Q: The target is a phage protein of the HK97 gp10 family, from Bacillota; the sequence shown may be one domain of it.
Target sequence: MSYKIKSTESEEIEVFLNEIMGVTEEIEERFLKRAAEVVKGNIVRNLNVLRTKTNDPEHKHMADDVNYRIVKDEYGEKVARIRGGKKTGTKWHLVNDGTYRSKATHFIDTALKQSDEEIEQIFEEEMERGGF
The starting binder is an antibody Fv, a VH paired with a VL, each numbered sequentially along its own chain.
Starting VH and VL: VH: DVQLQESGPSLVKPSQTLSLTCSVTGDSIRYSSWSWIRKFPGNRLEYMGYVYYDGNAYYNPSLKSRISITRDTSKNQYYLDLNSVTTEDTATYYCANNDGEYWGQGTLVTVSA VL: DIVLTQSPATLSVTPGNSVSLSCRASQSIDDDLHWYQQKSHESPRLLIKYADERESGIPSRFRGRGRGTRFRLSINSVETEDFGMYFCQQDESQLRTFGGGTKLEIK

Predicted complex (target, then binder):
Amino acid sequence: MSYKIKSTESEEIEVFLNEIMGVTEEIEERFLKRAAEVVKGNIVRNLNVLRTKTNDPEHKHMADDVNYRIVKDEYGEKVARIRGGKKTGTKWHLVNDGTYRSKATHFIDTALKQSDEEIEQIFEEEMERGGF
Amino acid sequence: DVQLQESGPSLVKPSQTLSLTCSVTGDSIRYSSWSWIRKFPGNRLEYMGYVYYDGNAYYNPSLKSRISITRDTSKNQYYLDLNSVTTEDTATYYCANNDGEYWGQGTLVTVSA
Amino acid sequence: DIVLTQSPATLSVTPGNSVSLSCRASQSIDDDLHWYQQKSHESPRLLIKYADERESGIPSRFRGRGRGTRFRLSINSVETEDFGMYFCQQDESQLRTFGGGTKLEIK
Repeated sequence: MSYKIKSTESEEIEVFLNEIMGVTEEIEERFLKRAAEVVKGNIVRNLNVLRTKTNDPEHKHMADDVNYRIVKDEYGEKVARIRGGKKTGTKWHLVNDGTYRSKATHFIDTALKQSDEEIEQIFEEEMERGGF
Repeated sequence: DVQLQESGPSLVKPSQTLSLTCSVTGDSIRYSSWSWIRKFPGNRLEYMGYVYYDGNAYYNPSLKSRISITRDTSKNQYYLDLNSVTTEDTATYYCANNDGEYWGQGTLVTVSA
Repeated sequence: DIVLTQSPATLSVTPGNSVSLSCRASQSIDDDLHWYQQKSHESPRLLIKYADERESGIPSRFRGRGRGTRFRLSINSVETEDFGMYFCQQDESQLRTFGGGTKLEIK
């Protein structure tokens, strides 16, 4: 059993369990929610730092517009999806990757690295709770 | 089974600070977000704010100048401080996890001279 | 702020009959709409998340539907235990908001 975290087009982060045989729906959902909270919190913190360093209203607005949801993929498997809202989410790739006029911030990449150890600890705790 | 319990004063005088504690049992508060919601007389619910897993908080803009939500993971508790209360802050105060799955029983706080 | 308008404010029903409660959002909230029940002297209880997903342990007589700005909660064959307040709540925005509620009472 393992988990995976991936960024999709620098606009969305997904967390999910691999090979979840024997894991209850309760344990899976607890893991996904807690992992998503860590990722969301790190994204918000990184965007707030950018808001302080610039007076760009879009950075401030983005920090206030980060959400996650547990959804089912096309195979019925649960996935935690972290992204910006409809007004700011499409700007994530521009701010993360930069443009010809603006420097890349890597706020998403940084948040994923910041999240690694905490999510590994959450994974171990939830697997132990499930008897693994 | 996760349980939440509000505690604090039931009567607060105007201009004072309302301070409430939410005690959580059956789960750690460390990797989750936790909310405060209040219900006014007349059944109007207001979301006051929440604290993130890392201790940062979001506040309802209408309360931002006088609200503070904090936590203590070692006690498995999180807190509400509402400054400069008026009689309009009389309400039943609830703590809840952010997904709304678990709620405390609620505590009525009356603001009166 | 995203305003949620619930109607009717009060709905009187004889047990065994079916009802439908309305929630309208001031702007599109996709399916980020949740339904709560609150009985007298109890805390709110999550019934439906994301417009149509019943929470674990909620009877199948509760059904939600909707997307965008118009949402409904249906209760088929109302039971005496179903009377109380019903609230919709959105979390499309970071500032979460509740509707004004619908009181379901015995006719």
Everything said here about structure or binding is a model's prediction, and none of it has been measured. The first variant carries two VH mutations, Y31->F in CDR-H1 and D54->N in CDR-H2. What do the old residues do, and how does the variant fare?

A: In the starting design, VH Y31 packs against R34 and I122 on the target's helices, and VH D54 forms a salt bridge with target R45. Predicted affinity rises with the two changes together, so this variant becomes the incumbent. F31 now packs on target R34, V38, E118, Q121 and I122, while N54 sits only loosely near G41, N42 and R45. VH R30 also gains a hydrogen bond to target Q121. A plausible reason is that the ring, without its polar hydroxyl, suits this partly greasy surface better, but the pair was never split, so neither mutation can claim the gain.

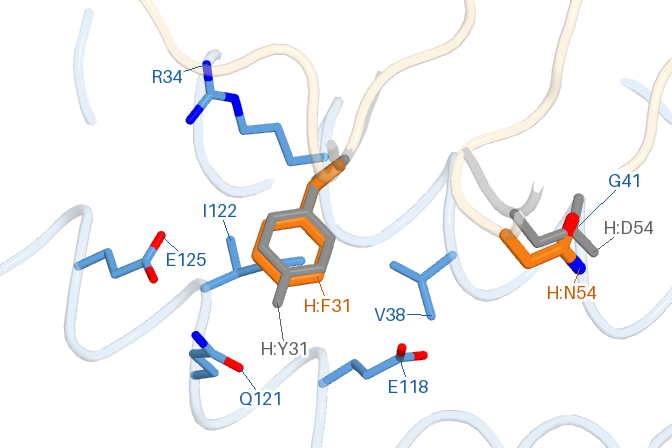
Close-up of VH Y31->F and D54->N, old side chains gray, new ones orange, and target residues including R34, V38, G41, E118, Q121 and I122 blue. Each close-up shows one of several predicted models, with close polar atoms joined by dashes; only those that persist from model to model count as bonds in the text.

Q: Next is a single mutation in CDR-H3 of that incumbent, VH D99->N. What is at stake there?

A: VH D99 holds a salt bridge with target K33, and asparagine has the same shape but no charge. Predicted binding is unchanged, so the incumbent stays. N99 gives up the salt bridge and hydrogen-bonds to target Y68 instead. Probably one polar contact makes up for the other.

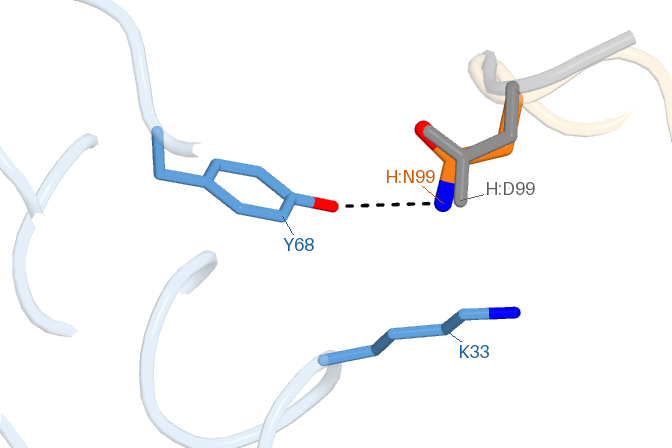
Close-up of VH D99->N, with target K33 and Y68 drawn.

Q: Turning to the light chain, what about VL Y50->W in CDR-L2?

A: VL Y50 lies against target R69, an arginine on a strand. The larger tryptophan ranks about level with the incumbent, which is kept. W50 still packs on R69, so the extra size seems to bring little that is new. VL K49 also comes close to target K33, and two positive charges near each other are not expected to help.

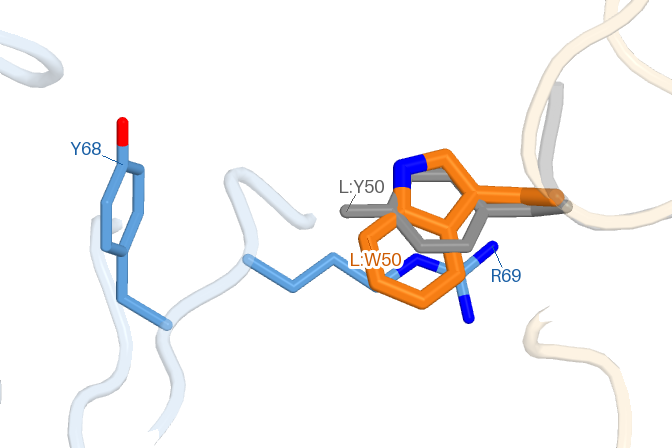
Close-up of VL Y50->W, with target Y68 and R69 drawn.

Q: Now VH D99->N is tried again, this time with VL E92->S in CDR-L3. What does E92 do in the incumbent?

A: VL E92 sits near target D65, negative beside negative, while VH D99 still has its salt bridge with target K33. Computed binding goes neither up nor down, and the incumbent remains. N99 again bonds to Y68, S92 only grazes D65 and N67, and VH Y52 picks up packing on target G41. Removing the like charge might have been expected to help; the contacts do not show why it doesn't.

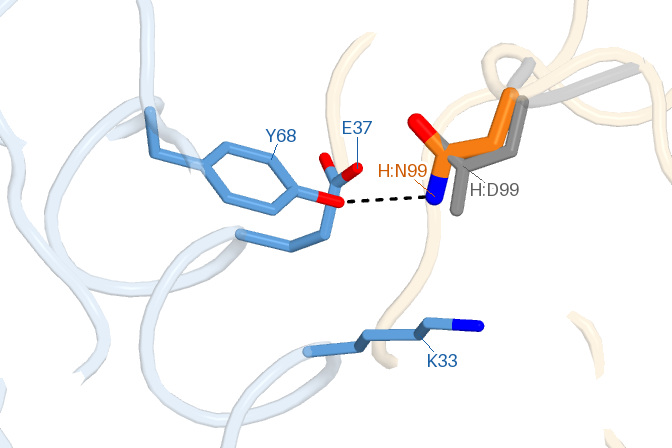
Close-up of VH D99->N from the variant that also carries VL E92->S, with target K33, E37 and Y68 drawn.

Q: VH D99->N appears once more, now joined by VH Y52->F in CDR-H2. What does Y52 touch?

A: In the incumbent, VH Y52 packs on target V44, and VH D99 bridges to K33. This variant ranks better and becomes the new incumbent. F52 packs on both K40 and V44, N99 bonds to Y68 as before, and the backbone of VL D91 gains a hydrogen bond to target N67. Since D99->N alone leaves predicted binding unchanged, the gain depends on Y52->F, on its own or in combination. Losing a hydroxyl beside a valine is a likely part of it.

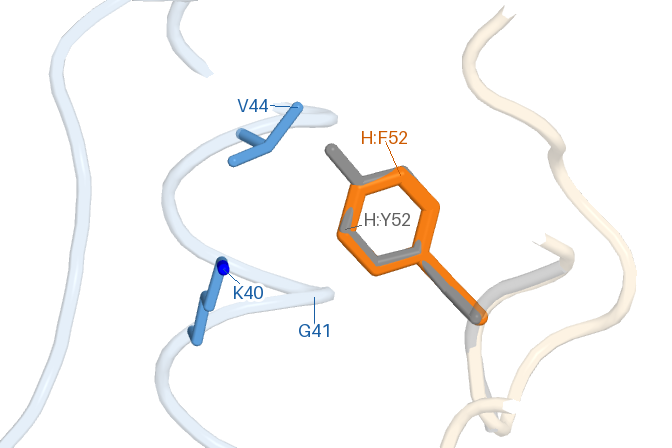
Close-up of VH Y52->F, with target K40, G41 and V44 drawn.

Q: From that incumbent, the next mutation is VH N56->E, also in CDR-H2. What is N56 doing?

A: Very little: VH N56 only brushes target R45. With glutamate there, predicted binding is improved, and the variant is carried forward. E56 packs on R45, forms a salt bridge with it and hydrogen-bonds to target N48. VH N54 now packs on G41 and R45 as well. In the light chain, the backbone bond to N67 passes from D91 to E92. The likeliest reason is simple charge: an acid now faces an arginine that had no strong partner.

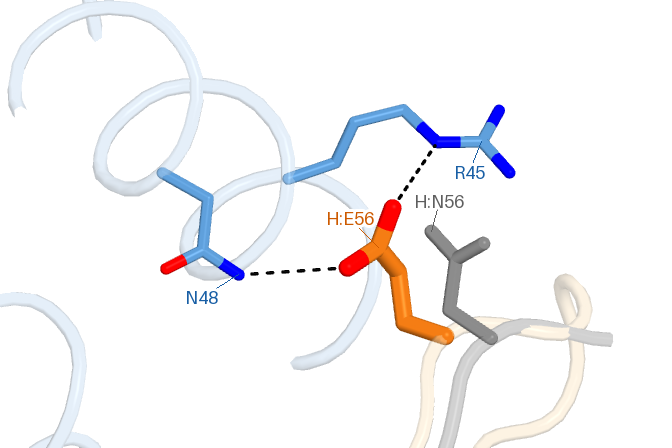
Close-up of VH N56->E, with target R45 and N48 drawn.

Q: The same position is then changed again, VH E56->D. The charge stays and the side chain gets shorter. What follows?

A: The glutamate being replaced has its salt bridge and packing on target R45 and its bond to N48. Even so, predicted affinity rises again, and aspartate enters the incumbent. D56 keeps the salt bridge with R45 but loses the packing and the bond to N48. Also gone are VH N54's packing on G41, a VL S28 bond to K86 and the VL E92 backbone bond to N67. With contacts lost and none gained, the contact list does not explain this improvement.

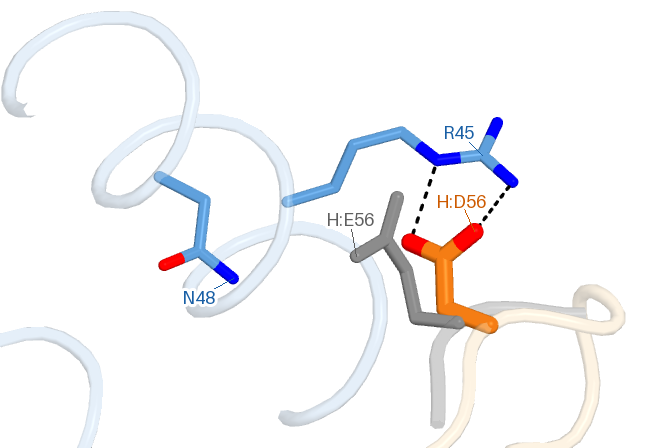
Close-up of VH E56->D, with target R45 and N48 drawn.

Q: The following variant pairs VH F31->M with VL Y50->S. What do those two residues hold in the incumbent?

A: VH F31 packs on target R34, V38, E118, Q121 and I122, and VL Y50 packs on R69. Predicted affinity falls a long way, and the incumbent stands. The model cannot settle on how this variant would dock, so there are no new contacts to read. Both mutations remove an aromatic ring from the interface, which may be the cause, but the result does not say which loss matters more.

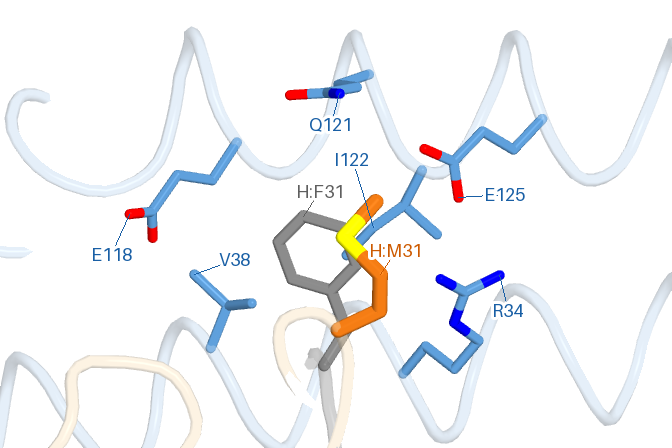
Close-up of VH F31->M, with target R34, V38, E118, Q121, I122 and E125 drawn.

Q: What about VH F52->V, which swaps a ring for a small greasy side chain?

A: VH F52 packs on target K40, G41 and V44. The valine variant is predicted to bind about as well as the incumbent, which is not replaced. V52 makes no steady contact with the target, and VH N54 loses its side-chain bond to the backbone of G41. In return, VH Y58 packs on V44 and the VL E92 backbone bonds to N67. Those gains may offset the losses.

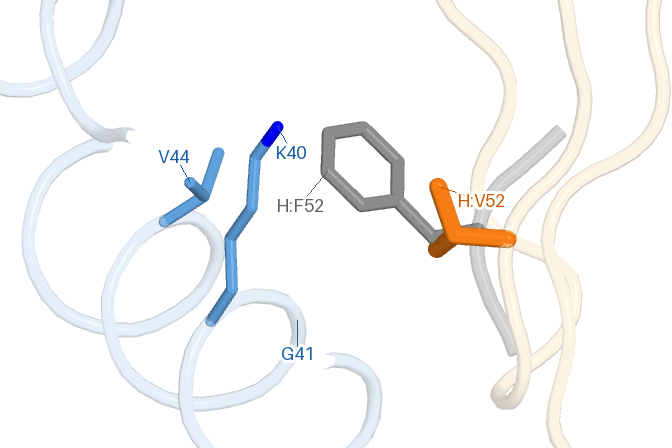
Close-up of VH F52->V, with target K40, G41 and V44 drawn.

Q: Then come two CDR-H2 mutations at once, VH F52->Y and VH N54->D, each restoring a residue of the starting design. What do F52 and N54 contribute?

A: VH F52 packs on target K40, G41 and V44. VH N54 packs on R45, and it bonds to the backbone of G41 through its side chain and to R45 through its own backbone. Computed binding goes down sharply, and the incumbent is kept. The model finds no docking it trusts, so the new contacts are unknown. The starting design carried both residues and still docked, so the reason is unclear, and the two mutations cannot be separated.

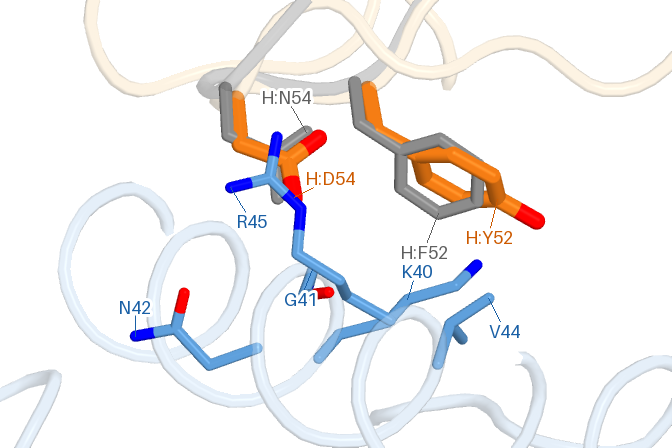
VH F52->Y and N54->D, with the variant laid onto the earlier design's pose and target K40, G41, N42, V44 and R45 drawn.

Q: The next variant combines VH R30->K in CDR-H1 with VH N99->D in CDR-H3. What changes?

A: VH R30 lies loosely by target Q121, and VH N99 bonds to Y68. Predicted binding is unchanged, and the incumbent stays. K30 is as loosely placed as the arginine was, and D99 regains the salt bridge with target K33, while VH F52 loses its packing on G41. Lysine keeps arginine's positive charge, and position 99 again seems to trade one polar contact for another.

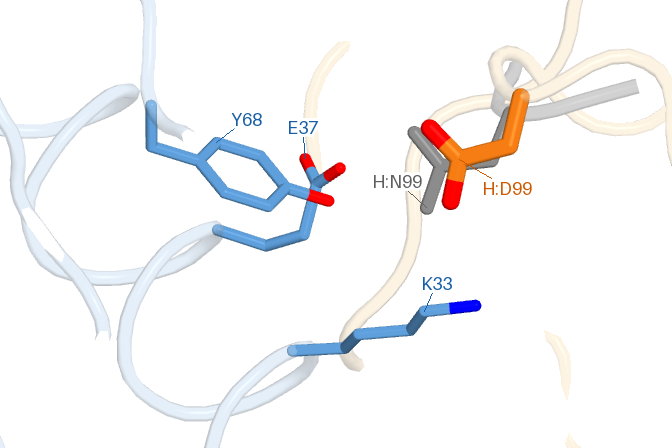
Close-up of VH N99->D, with target K33, E37 and Y68 drawn.

Q: VH 31 comes up again, alone this time, as F31->I. Can a branched greasy residue stand in for the ring?

A: The ring it replaces packs on target R34, V38, E118, Q121 and I122. The isoleucine variant ranks far worse, leaving the incumbent in place. I31 packs only on R34. Elsewhere, VH D27 loses its salt bridge with R34, and VH Y53 loses packing on G41 and N42. Isoleucine is greasy too, so what is missing is probably the size and flat aromatic face of phenylalanine.

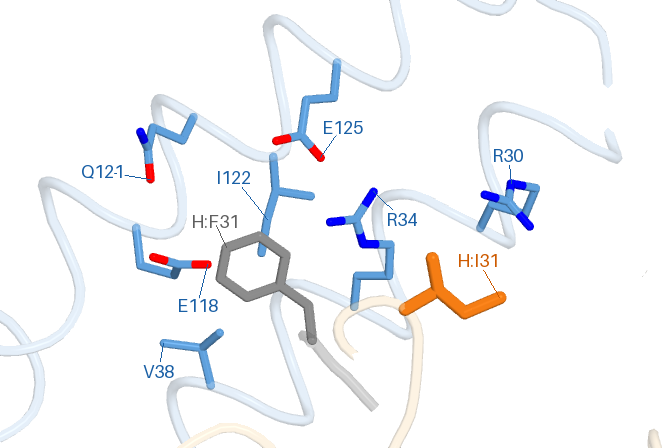
Close-up of VH F31->I, with target R30, R34, V38, E118, Q121, I122 and E125 drawn.

Q: Now one mutation in each chain: VH S32->P in CDR-H1 and VL Q94->V in CDR-L3. What do the old residues do?

A: VH S32 only skims target R34 and E37. VL Q94 does more: its side chain bonds to the backbone of A63, its backbone bonds to that of D64, and it packs on D64. Predicted binding is strongly reduced, and the incumbent holds. The whole pose shifts. P32 packs on R34, E37 and V38, but V94 keeps only the packing on D64. VH D27 loses its salt bridges with target R30 and R34, while VH R30 gains one with E118. Valine's side chain cannot hydrogen-bond, which may contribute, but the proline could equally be at fault.

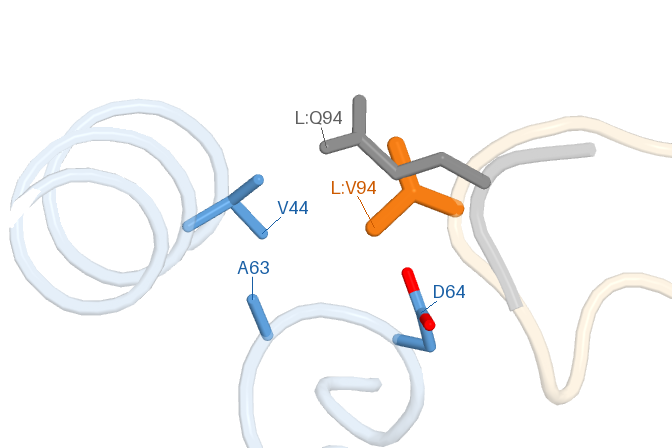
Close-up of VL Q94->V, with the old binder laid onto the new pose and target V44, A63 and D64 drawn.

Q: Two CDR-H2 mutations follow, VH Y50->Q and VH D56->E. What do Y50 and D56 hold?

A: VH Y50 hydrogen-bonds to target K40, and VH D56 has the salt bridge with R45. The variant comes out level with the incumbent, which is retained. Q50 only grazes K40. E56 again bridges to and packs on R45 and bonds to N48. VH D27 loses its salt bridge with R34, whereas VH Y58 gains packing on D64. Gains and losses may cancel, though the pairing hides what each mutation does.

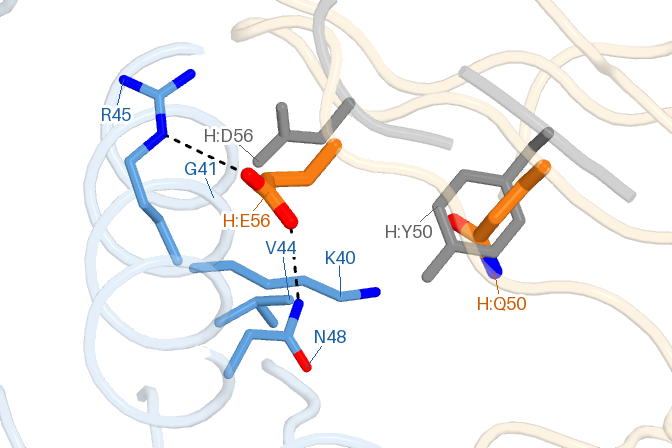
Close-up of VH Y50->Q and D56->E, with target K40, G41, V44, R45 and N48 drawn.

Q: Back in CDR-L2, what does VL Y50->K do?

A: VL Y50 packs on target R69. With lysine there, predicted affinity falls, and the incumbent is unchanged. K50 barely meets R69, and a new VL D30 salt bridge with K86 and a VL E92 backbone bond to N67 do not make up for it. The likely problem is a positive side chain facing a positive arginine.

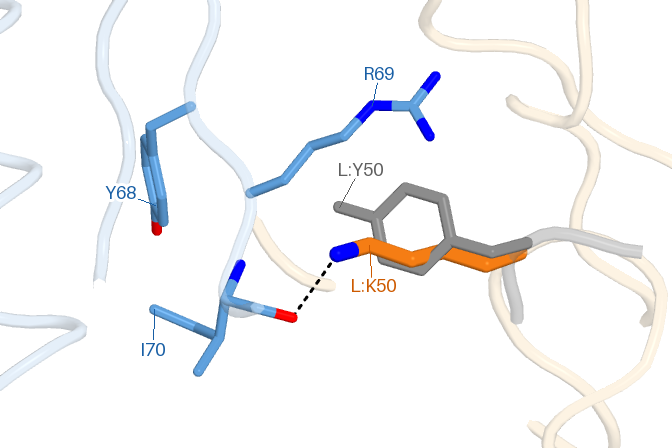
Close-up of VL Y50->K, with target Y68, R69 and I70 drawn.

Q: The last variant is VL D31->S in CDR-L1. What does D31 do?

A: VL D31 forms a salt bridge with target R69. Predicted binding is unchanged without it, and the incumbent survives. S31 makes a hydrogen bond to R69, so a polar contact remains, which may be enough here.

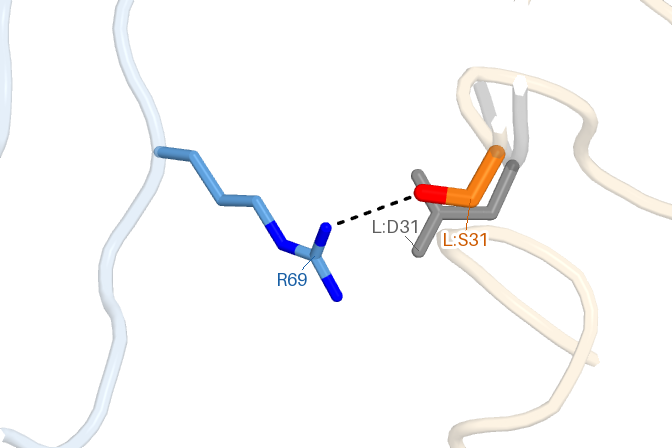
Close-up of VL D31->S, with target R69 drawn.

Q: Which design is the overall best, then?

A: It is the variant that brought in VH D56. Against the start it carries VH Y31->F, Y52->F, D54->N, N56->D and D99->N, with VL untouched, and it ranks far better.
Final VH and VL: VH: DVQLQESGPSLVKPSQTLSLTCSVTGDSIRFSSWSWIRKFPGNRLEYMGYVFYNGDAYYNPSLKSRISITRDTSKNQYYLDLNSVTTEDTATYYCANNNGEYWGQGTLVTVSA VL: DIVLTQSPATLSVTPGNSVSLSCRASQSIDDDLHWYQQKSHESPRLLIKYADERESGIPSRFRGRGRGTRFRLSINSVETEDFGMYFCQQDESQLRTFGGGTKLEIK

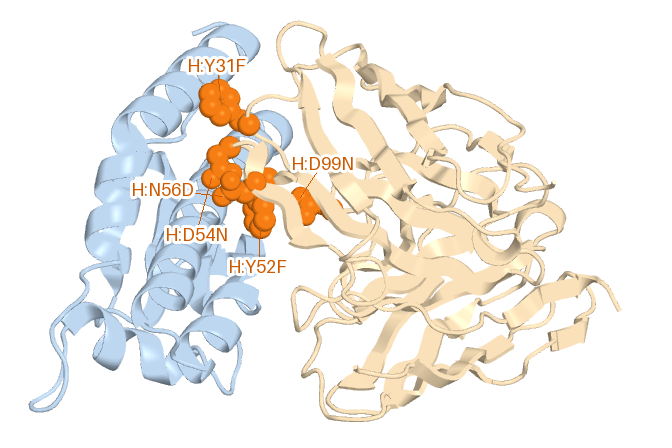
The whole final complex, target pale blue and binder pale orange, with the side chains that differ from the start as orange spheres.

Q: What does this target want from a binder?

A: Its surface here is rich in positive charge, with greasy patches between, so the predictions favor acids and aromatic rings, each in its place.

VH 31 needs a large aromatic side chain against R34, V38 and I122. Phenylalanine serves in the best design; isoleucine alone is predicted to be far worse, and methionine fails in a pair. At VH 52, phenylalanine packs well on K40 and V44, though valine ranks level with it, so a ring is not essential.

VH 56 favors an acid facing R45. Aspartate beats glutamate in the direct swap, yet glutamate paired with Y50->Q costs nothing, so the preference between them is uncertain. Asparagine at VH 54 is part of the best design, but its own effect was never isolated. VH 99 accepts aspartate, reaching K33, or asparagine, reaching Y68.

In VL, position 50 favors an aromatic residue on R69, tyrosine or tryptophan, and lysine is best avoided. Position 31 tolerates aspartate or serine. Glutamine at VL 94 is worth keeping for its bonds to A63 and D64, with the caution that its loss was tested only alongside VH S32->P.

VH D27, S33, Y53 and E101 also make contacts in the final model, D27 and E101 as acids meeting basic residues. None of them was mutated, so their importance is inferred from the contacts alone.